The target is a CHC2 zinc finger domain-containing protein from Anaerotruncus massiliensis, possibly a single domain of it.

Target sequence: MNQNDRLLDELRGYLPEYMAQKRMVVGRGKKLIRCINPQHSDSTPSMSYYPKTKKLHCFGCGATYDLFDVIRMDYPDCDSFPRQVKKACELFGVPFPEDFGRDPAASPAPRAGARAAAPA

Starting nanobody, numbered sequentially like the target: QVQLQESGGGLVQAGGSLRLSCAASGSIRRILVMGWYRQAPGKLRELVAAISQFGGIEYADSVKGRFTISRDNAKNTVYLQMNSLKAEDTAVYYCNAIVGRRGELDEYWGQGTQVTVSS

Predicted structure:
Amino acid sequence: MNQNDRLLDELRGYLPEYMAQKRMVVGRGKKLIRCINPQHSDSTPSMSYYPKTKKLHCFGCGATYDLFDVIRMDYPDCDSFPRQVKKACELFGVPFPEDFGRDPAASPAPRAGARAAAPA
Amino acid sequence: QVQLQESGGGLVQAGGSLRLSCAASGSIRRILVMGWYRQAPGKLRELVAAISQFGGIEYADSVKGRFTISRDNAKNTVYLQMNSLKAEDTAVYYCNAIVGRRGELDEYWGQGTQVTVSS
Repeated sequence: MNQNDRLLDELRGYLPEYMAQKRMVVGRGKKLIRCINPQHSDSTPSMSYYPKTKKLHCFGCGATYDLFDVIRMDYPDCDSFPRQVKKACELFGVPFPEDFGRDPAASPAPRAGARAAAPA
Repeated sequence: QVQLQESGGGLVQAGGSLRLSCAASGSIRRILVMGWYRQAPGKLRELVAAISQFGGIEYADSVKGRFTISRDNAKNTVYLQMNSLKAEDTAVYYCNAIVGRRGELDEYWGQGTQVTVSS
């Protein structure tokens, strides 16, 4: 698993903390929450968090959301995956890699002084 | 283990003001949300105000414009400034905190402080 895969896996584990900021407590032994799908008028709580997949799932409409999906819903300016990841890093105090999205195995980095900070 | 200690409750005339404080202490890992709930006799506990580590603030409609929640992160303390108090604000006010990381969250409640608004 490369560094970016480990970062994404770590960030996705913050979904319960993110939901708690919205006063929606999810996780082991917690009540269901109301579905956050705007297309689902949920008067009976039907959504739960699954630690194995690190996603919310609604039993009523079948929708699933990971951390980045919920960030996109709450932060419309985060309309791309890298922006959603960067927002998550900012919220949870995790360093955002400057080379995010690059394939480190396929990208020959220049020797000595190689940095992602050399734009153009 | 987190302990929440409320203070600032009491008796006040309608139109008056009170400021509630709630200090969190103990084995504090990360406070995600702090807030205030209230419960009048025979009624369900209801949200009054909450503030998150992201800076988001929520108020119950019945207190908007009259109450202000704030926090002092250095002291792990949340405040509720209650202005223009009404008889219907009479209740026990409870401090609440959600703390933890990842899927290991815990919720704590204070013992409550009585607020009584006399007409």

All structures, and all gains, losses and neutral effects described here, are computed rather than measured.

The first trial makes the binder edit G55A in CDR2, where the glycine has no lasting contact with the target. With G55A, the binder likely ranks above the starting design. A55 brushes target Q21, and its methyl group may add a little contact or stiffen the loop. This variant becomes the reference, the design on which further edits are made.

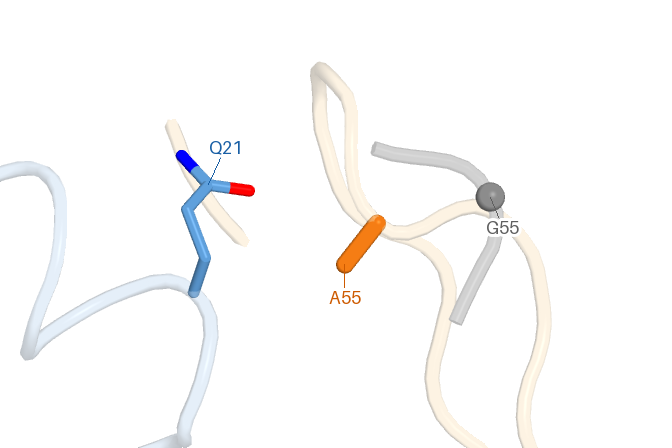
G55A is shown near target Q21, with the old side chain in gray, the new one in orange and target residues in blue. Each close-up shows one of several predicted models, with close polar atoms joined by dashes; some don't hold up in repeat predictions, and the text doesn't count them.

Trial 2 tests S52Y in CDR2, replacing a serine that hydrogen-bonds to target Q21. Should S52Y be adopted, the target is predicted to be held far more weakly. No reliable binding arrangement emerges. The serine lies close against a target helix, probably leaving too little room for a ring.

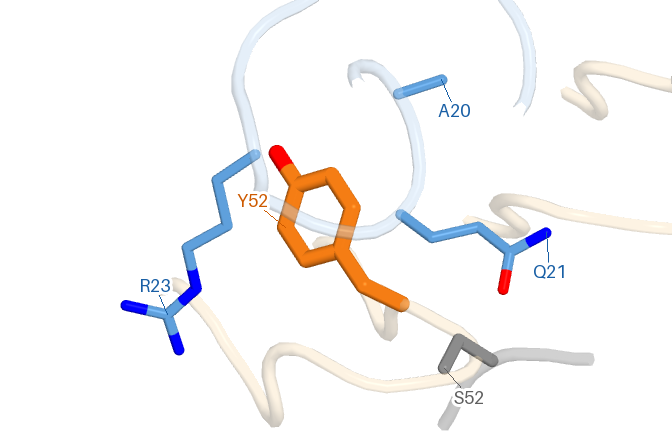
S52Y is shown with target A20, Q21 and R23.

Trial 3 combines E58D/I98R/R102F. E58 in CDR2 forms a salt bridge with target R23. In CDR3, I98 rests against target R23 and V25, and R102 has a backbone hydrogen bond with target E17. Incorporating these edits is expected to reduce affinity sharply. The binder cannot be placed with confidence. An arginine at 98 might repel target R23, but no edit can be singled out.

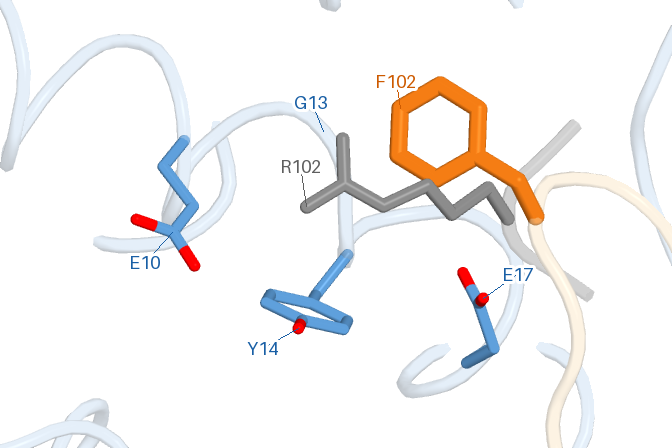
R102F is shown with target E10, G13, Y14 and E17.

Trial 4 makes F54L in CDR2. The phenylalanine lies against target Y18, Q21, L91 and F92 and has a backbone hydrogen bond with Q21. With F54L, the binder likely ranks alongside the reference, which is retained. Leucine keeps that bond and the contacts with Q21 and F92, suggesting that a smaller hydrophobic group covers enough of this patch.

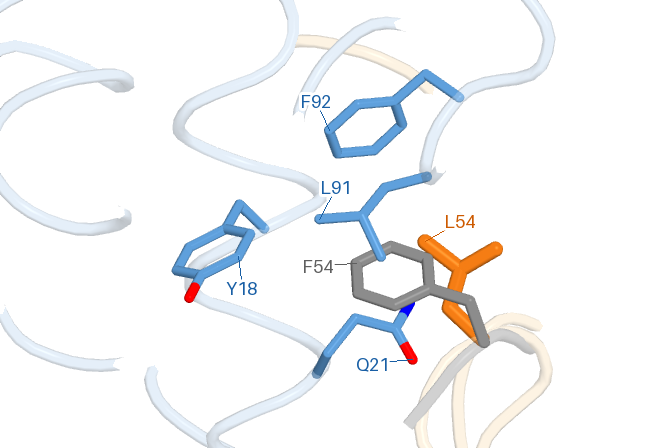
F54L is shown with target Y18, Q21, L91 and F92.

Trial 5 introduces L105R in CDR3, where the leucine sits on target P16 and E17 and has a backbone hydrogen bond with target K30. Should L105R be adopted, the modelled hold on the target is much weaker. The complex has no dependable geometry. Although arginine could pair with E17, this site seems to favor nonpolar cover for the helix surface.

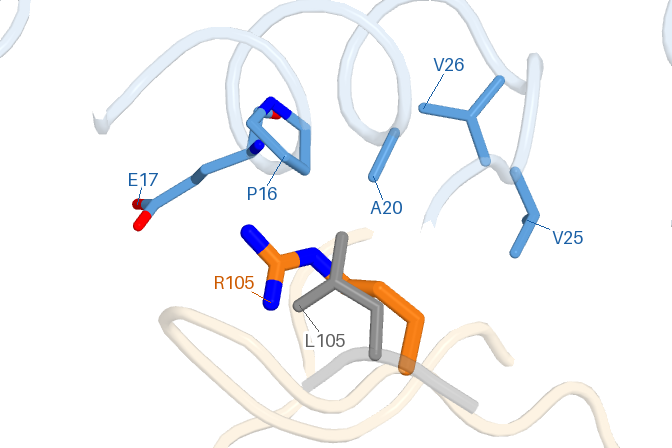
L105R is shown with target P16, E17, A20, V25 and V26.

Trial 6 pairs S52Y/F54L, replacing both the serine bonded to target Q21 and the ring lying against target Y18, Q21, L91 and F92. Incorporating the pair is predicted to reduce affinity greatly. The binding mode is unresolved. The single edits point to S52Y as the cause, and a smaller neighbor at 54 does not compensate.

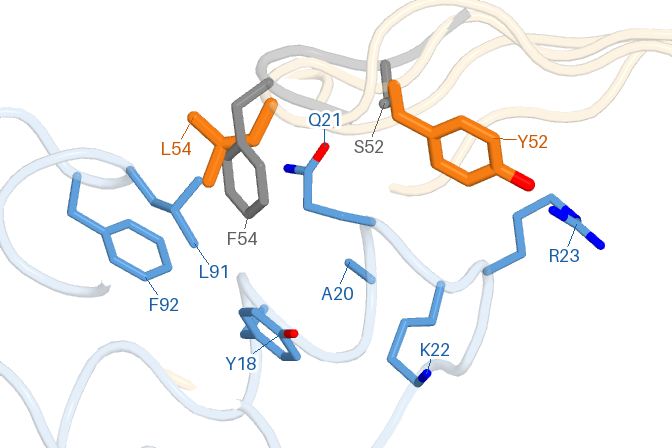
S52Y/F54L is shown with target Y18, A20, Q21, K22, R23, L91 and F92, with the variant laid onto the earlier design's pose.

Trial 7 tests F54Y, adding a hydroxyl to the ring that contacts target Y18, Q21, L91 and F92. With F54Y, the binder likely ranks level with the reference, and the edit is set aside. Tyrosine hydrogen-bonds to target E17 and still meets Q21, L91 and F92. Binder A55 gains a backbone hydrogen bond with Q21 while binder Q53 loses one. The changes appear to balance at a fairly tolerant position.

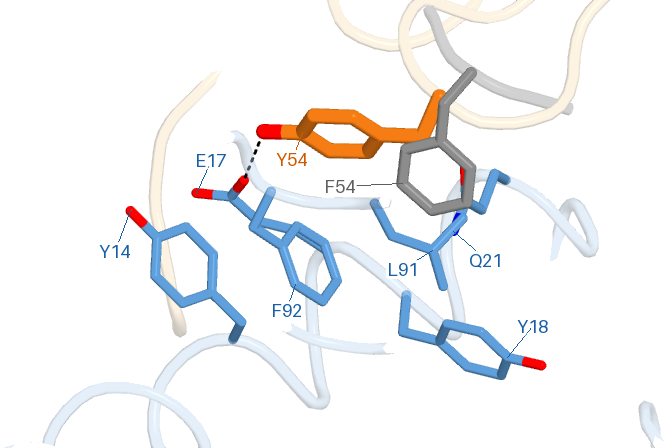
F54Y is shown with target Y14, E17, Y18, Q21, L91 and F92.

Trial 8 combines S52K/L105F. The serine bonds to target Q21, while the leucine covers target P16 and E17. Should both edits be adopted, the target is expected to be held far less tightly. No convincing complex forms. Both replacements are larger and could crowd the helix, though their effects cannot be separated.

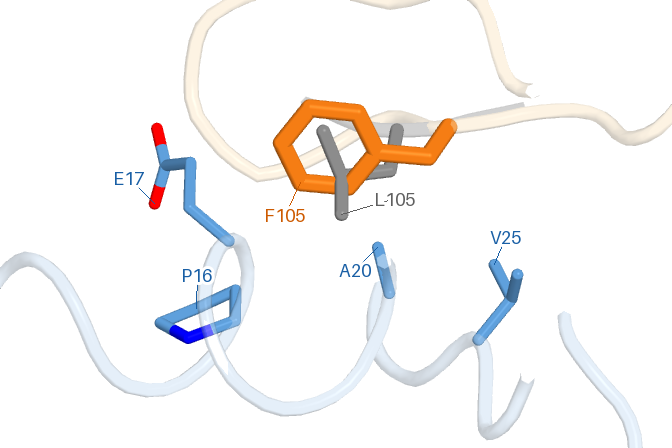
L105F is shown with target P16, E17, A20 and V25.

Trial 9 makes D106H/E107R in CDR3. D106 forms a salt bridge with target K30, and E107 leans on target V25. Incorporating these edits brings a steep drop in predicted affinity. The binder's position becomes uncertain. Removing two acids and adding an arginine plausibly works against a target loop rich in basic residues.

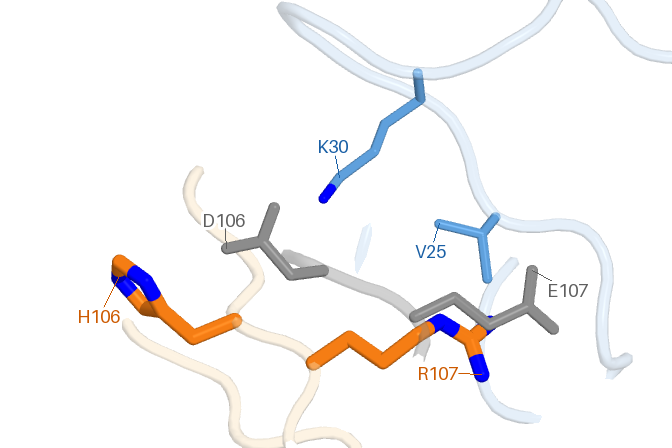
D106H/E107R is shown with target V25 and K30.

Trial 10 tests S52A/F54Y/L105K. S52 bonds to target Q21, F54 occupies the patch around target Y18 and F92, and L105 covers target P16 and E17. With these edits, the binder likely ranks far below the reference. No trustworthy arrangement is found. Since F54Y alone is neutral, the likelier causes are the lost hydroxyl at 52, the charge at 105, or both.

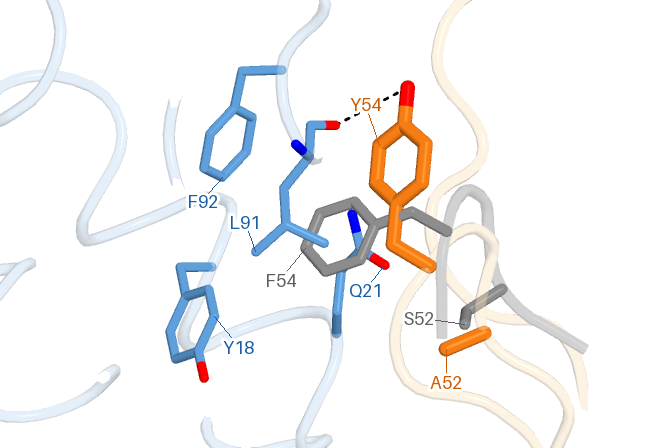
S52A and F54Y are shown with target Y18, Q21, L91 and F92.

Trial 11 introduces Q53S in CDR2, where the glutamine has a backbone hydrogen bond with target Q21. Should Q53S be adopted, the target is predicted to be held about equally tightly, so the reference stands. Serine keeps the backbone bond and gains further hydrogen bonding to Q21. Binder framework residue Y37 loses its bond to target R23, which may offset the gain.

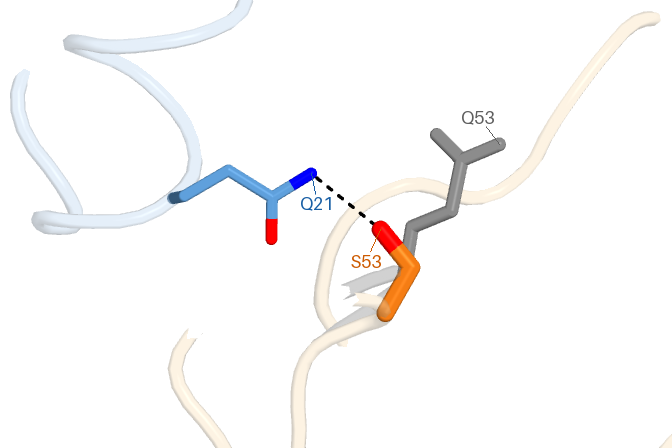
Q53S is shown with target Q21.

Trial 12 pairs L32F/I98K. L32 in CDR1 touches target E17, and I98 contacts target R23 and V25. Incorporating the pair is expected to reduce affinity severely. The model gives no clear placement. The ring may be too bulky at 32, or the lysine may be repelled by R23, echoing the earlier variant with arginine at 98.

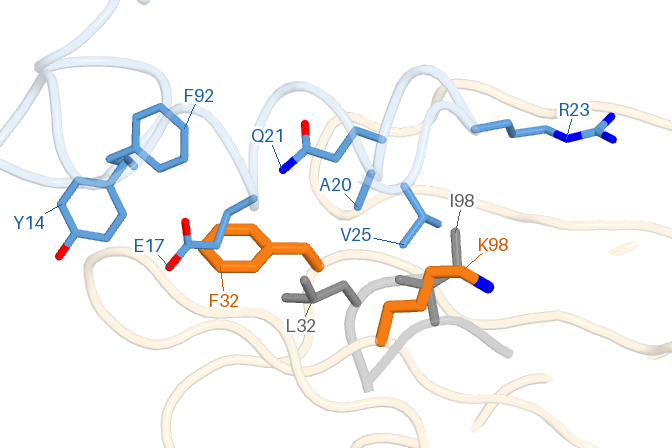
L32F/I98K is shown with target Y14, E17, A20, Q21, R23, V25 and F92.

Trial 13 makes I98V, shortening the side chain that meets target R23 and V25. With I98V, the binder likely ranks about even with the reference, and isoleucine stays. Valine still reaches V25 but no longer R23. Binder S52 settles against target Q21, and binder Y37 loses its bond to R23. A smaller nonpolar residue appears sufficient here.

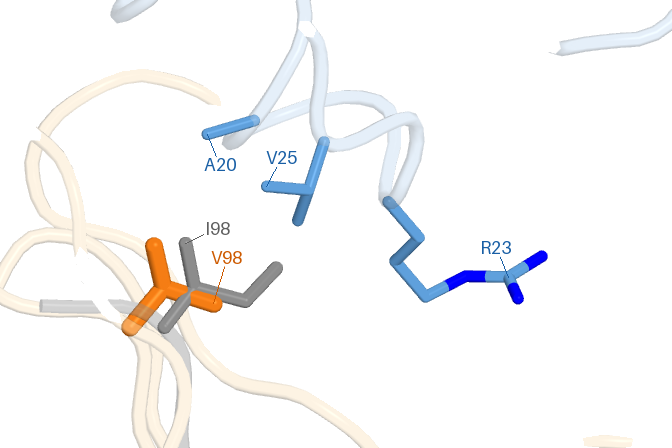
I98V is shown with target A20, R23 and V25.

Trial 14 combines S52K/R102Y, replacing the serine bonded to target Q21 and the arginine that has a backbone hydrogen bond with target E17. Should these edits be adopted, the computed grip on the target is far weaker. The docking is unreliable. Crowding at 52 and loss of positive charge near E17 are both plausible, and neither is isolated.

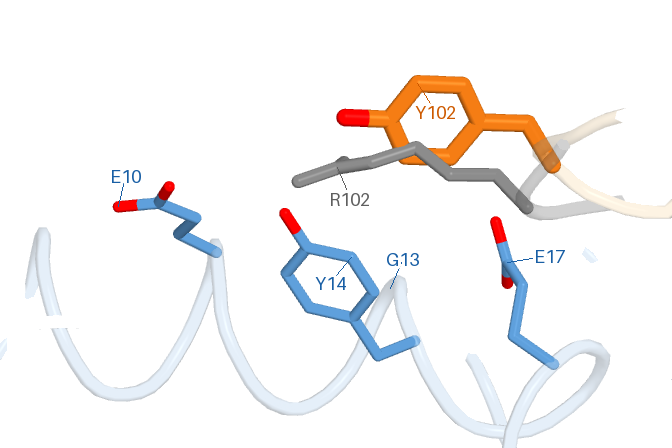
R102Y is shown with target E10, G13, Y14 and E17.

Trial 15 tests E107I, at the glutamate beside target V25. Incorporating E107I is predicted to leave affinity about the same, and it is not carried forward. Isoleucine keeps the V25 contact, so the acid seems dispensable. Binder L105 gains contact with target A20 and V25, and binder S52 with target Q21. In apparent exchange, binder Y37, I98 and R102 lose their links to target R23, V25 and E17, respectively.

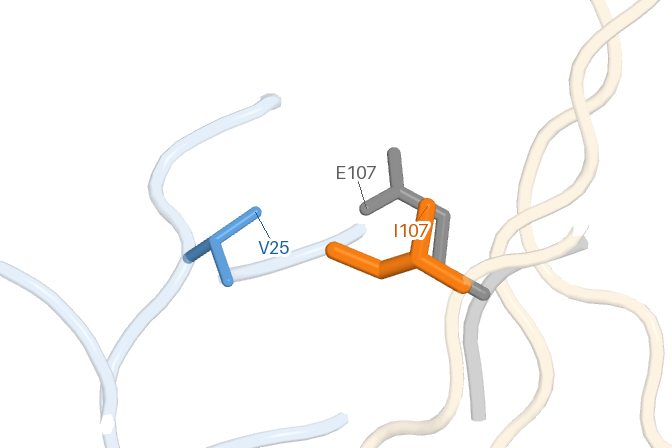
E107I is shown with target V25, with the old binder laid onto the new pose.

Trial 16 makes L32N/E58D/R101Y. L32 lies against target E17, E58 pairs with target R23, and R101 in CDR3 only grazes E17. With these edits, the binder likely ranks above the reference, and all three are carried forward.

N32 hydrogen-bonds to target E17 and Q21, D58 keeps the R23 salt bridge, and Y101 makes no persistent contact. Binder R30 gains a hydrogen bond to the backbone of target F92, while binder S52 and L105 gain contact with target Q21 and A20, respectively. Binder I98, R102 and D106 lose their links to target V25, E17 and K30, in that order. An amide plausibly suits the polar E17 and Q21 better than leucine does, but its contribution is not isolated. The tolerance of E58D here suggests that the loss in trial 3 came from I98R or R102F.

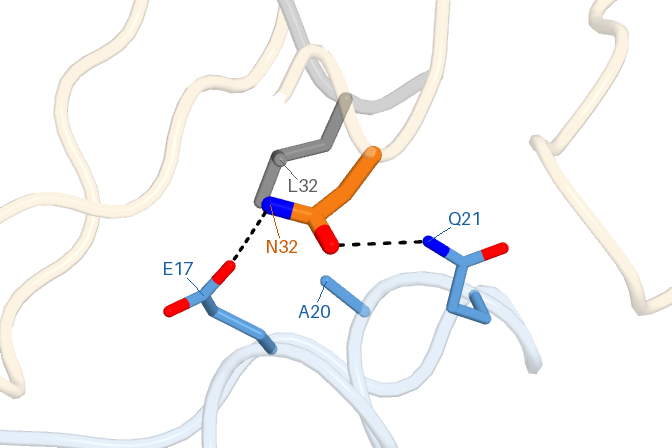
L32N is shown with target E17, A20 and Q21.

Trial 17 applies F54L/D106T to the new reference. F54 contacts target Y18, Q21, L91 and F92, while D106 now has no stable partner. Should the pair be adopted, the target is predicted to be held more tightly, and this variant becomes the reference.

L54 lies against target Y18, Q21 and K22, with a hydrogen bond between its main chain and that of Q21. T106 lightly touches target R28. Binder N32, V33 and S52 gain contact with target Q21, A20 and R23, respectively. Binder N32 and Q53 lose backbone bonds with Q21, and binder L47 leaves R23. Because F54L was neutral earlier, the gain may reflect D106T, the changed background or the combination.

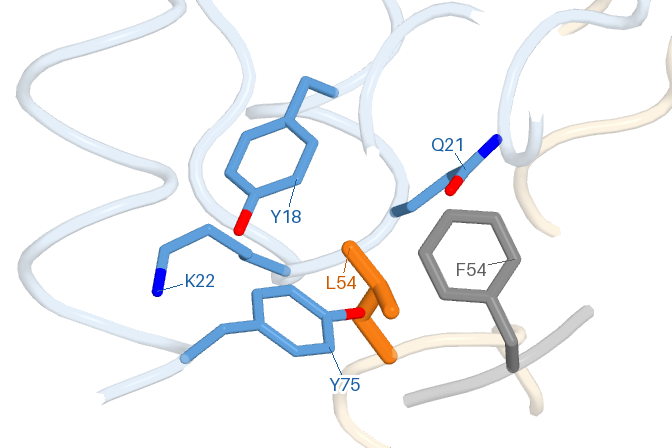
F54L is shown with target Y18, Q21, K22 and Y75, with the old binder laid onto the new pose.

Trial 18 tests R30P/Y101F. Binder R30 in CDR1 forms a salt bridge with target E17, rests on target F92 and hydrogen-bonds to the F92 backbone, whereas Y101 merely skims E17. Incorporating these edits is expected to reduce affinity greatly. P30 makes no lasting contact, and F101 remains marginal. Binder N32 loses its hydrogen bonds to E17 and Q21. Binder S52 gains a bond to Q21 and binder L54 reaches target L91 and F92, without making up the loss. R30P is the likelier cause, since proline supplies neither charge nor a hydrogen-bond donor, though it is not tested alone.

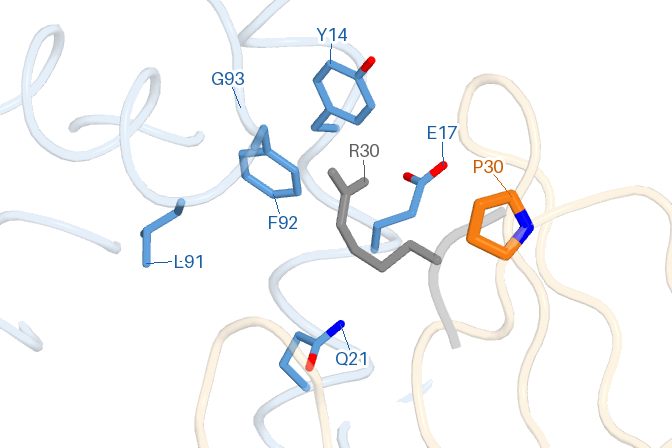
R30P is shown with target Y14, E17, Q21, L91, F92 and G93.

Trial 19 combines A50W/Q53N/Y101K. A50 in CDR2 sits against target R23, while Q53 and Y101 make only slight contact with target Q21 and E17, respectively. With these edits, the binder likely ranks far below the reference. No credible complex results. Tryptophan may not fit beside R23, but the other edits could contribute.

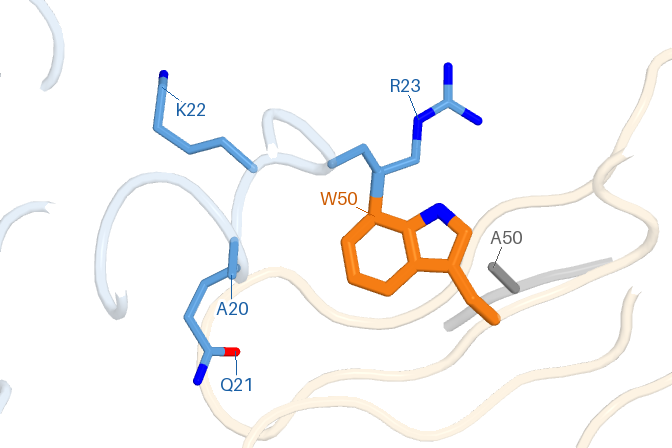
A50W is shown with target A20, Q21, K22 and R23.

The best design overall is that of trial 17, carrying L32N/F54L/G55A/E58D/R101Y/D106T. It is predicted to bind far better than the starting design, with moderate confidence in the modelled interface.

Final sequence: QVQLQESGGGLVQAGGSLRLSCAASGSIRRINVMGWYRQAPGKLRELVAAISQLAGIDYADSVKGRFTISRDNAKNTVYLQMNSLKAEDTAVYYCNAIVGYRGELTEYWGQGTQVTVSS

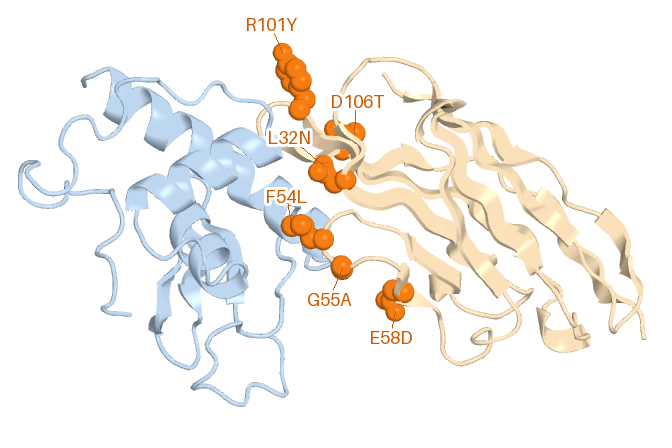
The whole final complex is shown with the target in pale blue, the binder in pale orange and the side chains that differ from the start as orange spheres.

The predictions favor a binder that closely follows the target helix from P16 to K22 and the loop beginning at R23. In CDR1, they favor arginine at 30 to engage target E17 and F92, and an amide at 32 to bond with target E17 and Q21. In CDR2, they favor small residues at 50, 52 and 55 against target Q21 to R23, with serine at 52. Binder position 54 accepts leucine or an aromatic ring near target Y18 and Q21, and an acid at 58 pairs with target R23. In CDR3, the preference is for leucine at 105 over target P16, E17, A20 and R28, with isoleucine or valine at 98.

The clearest edits to avoid are tyrosine at 52 and arginine at 105, each of which alone causes a large predicted loss. Proline at 30, bulky rings at 32, 50, 102 or 105, lysine at 52, and positive charge at 98 or 107 are also disfavored, though only on evidence from combined edits.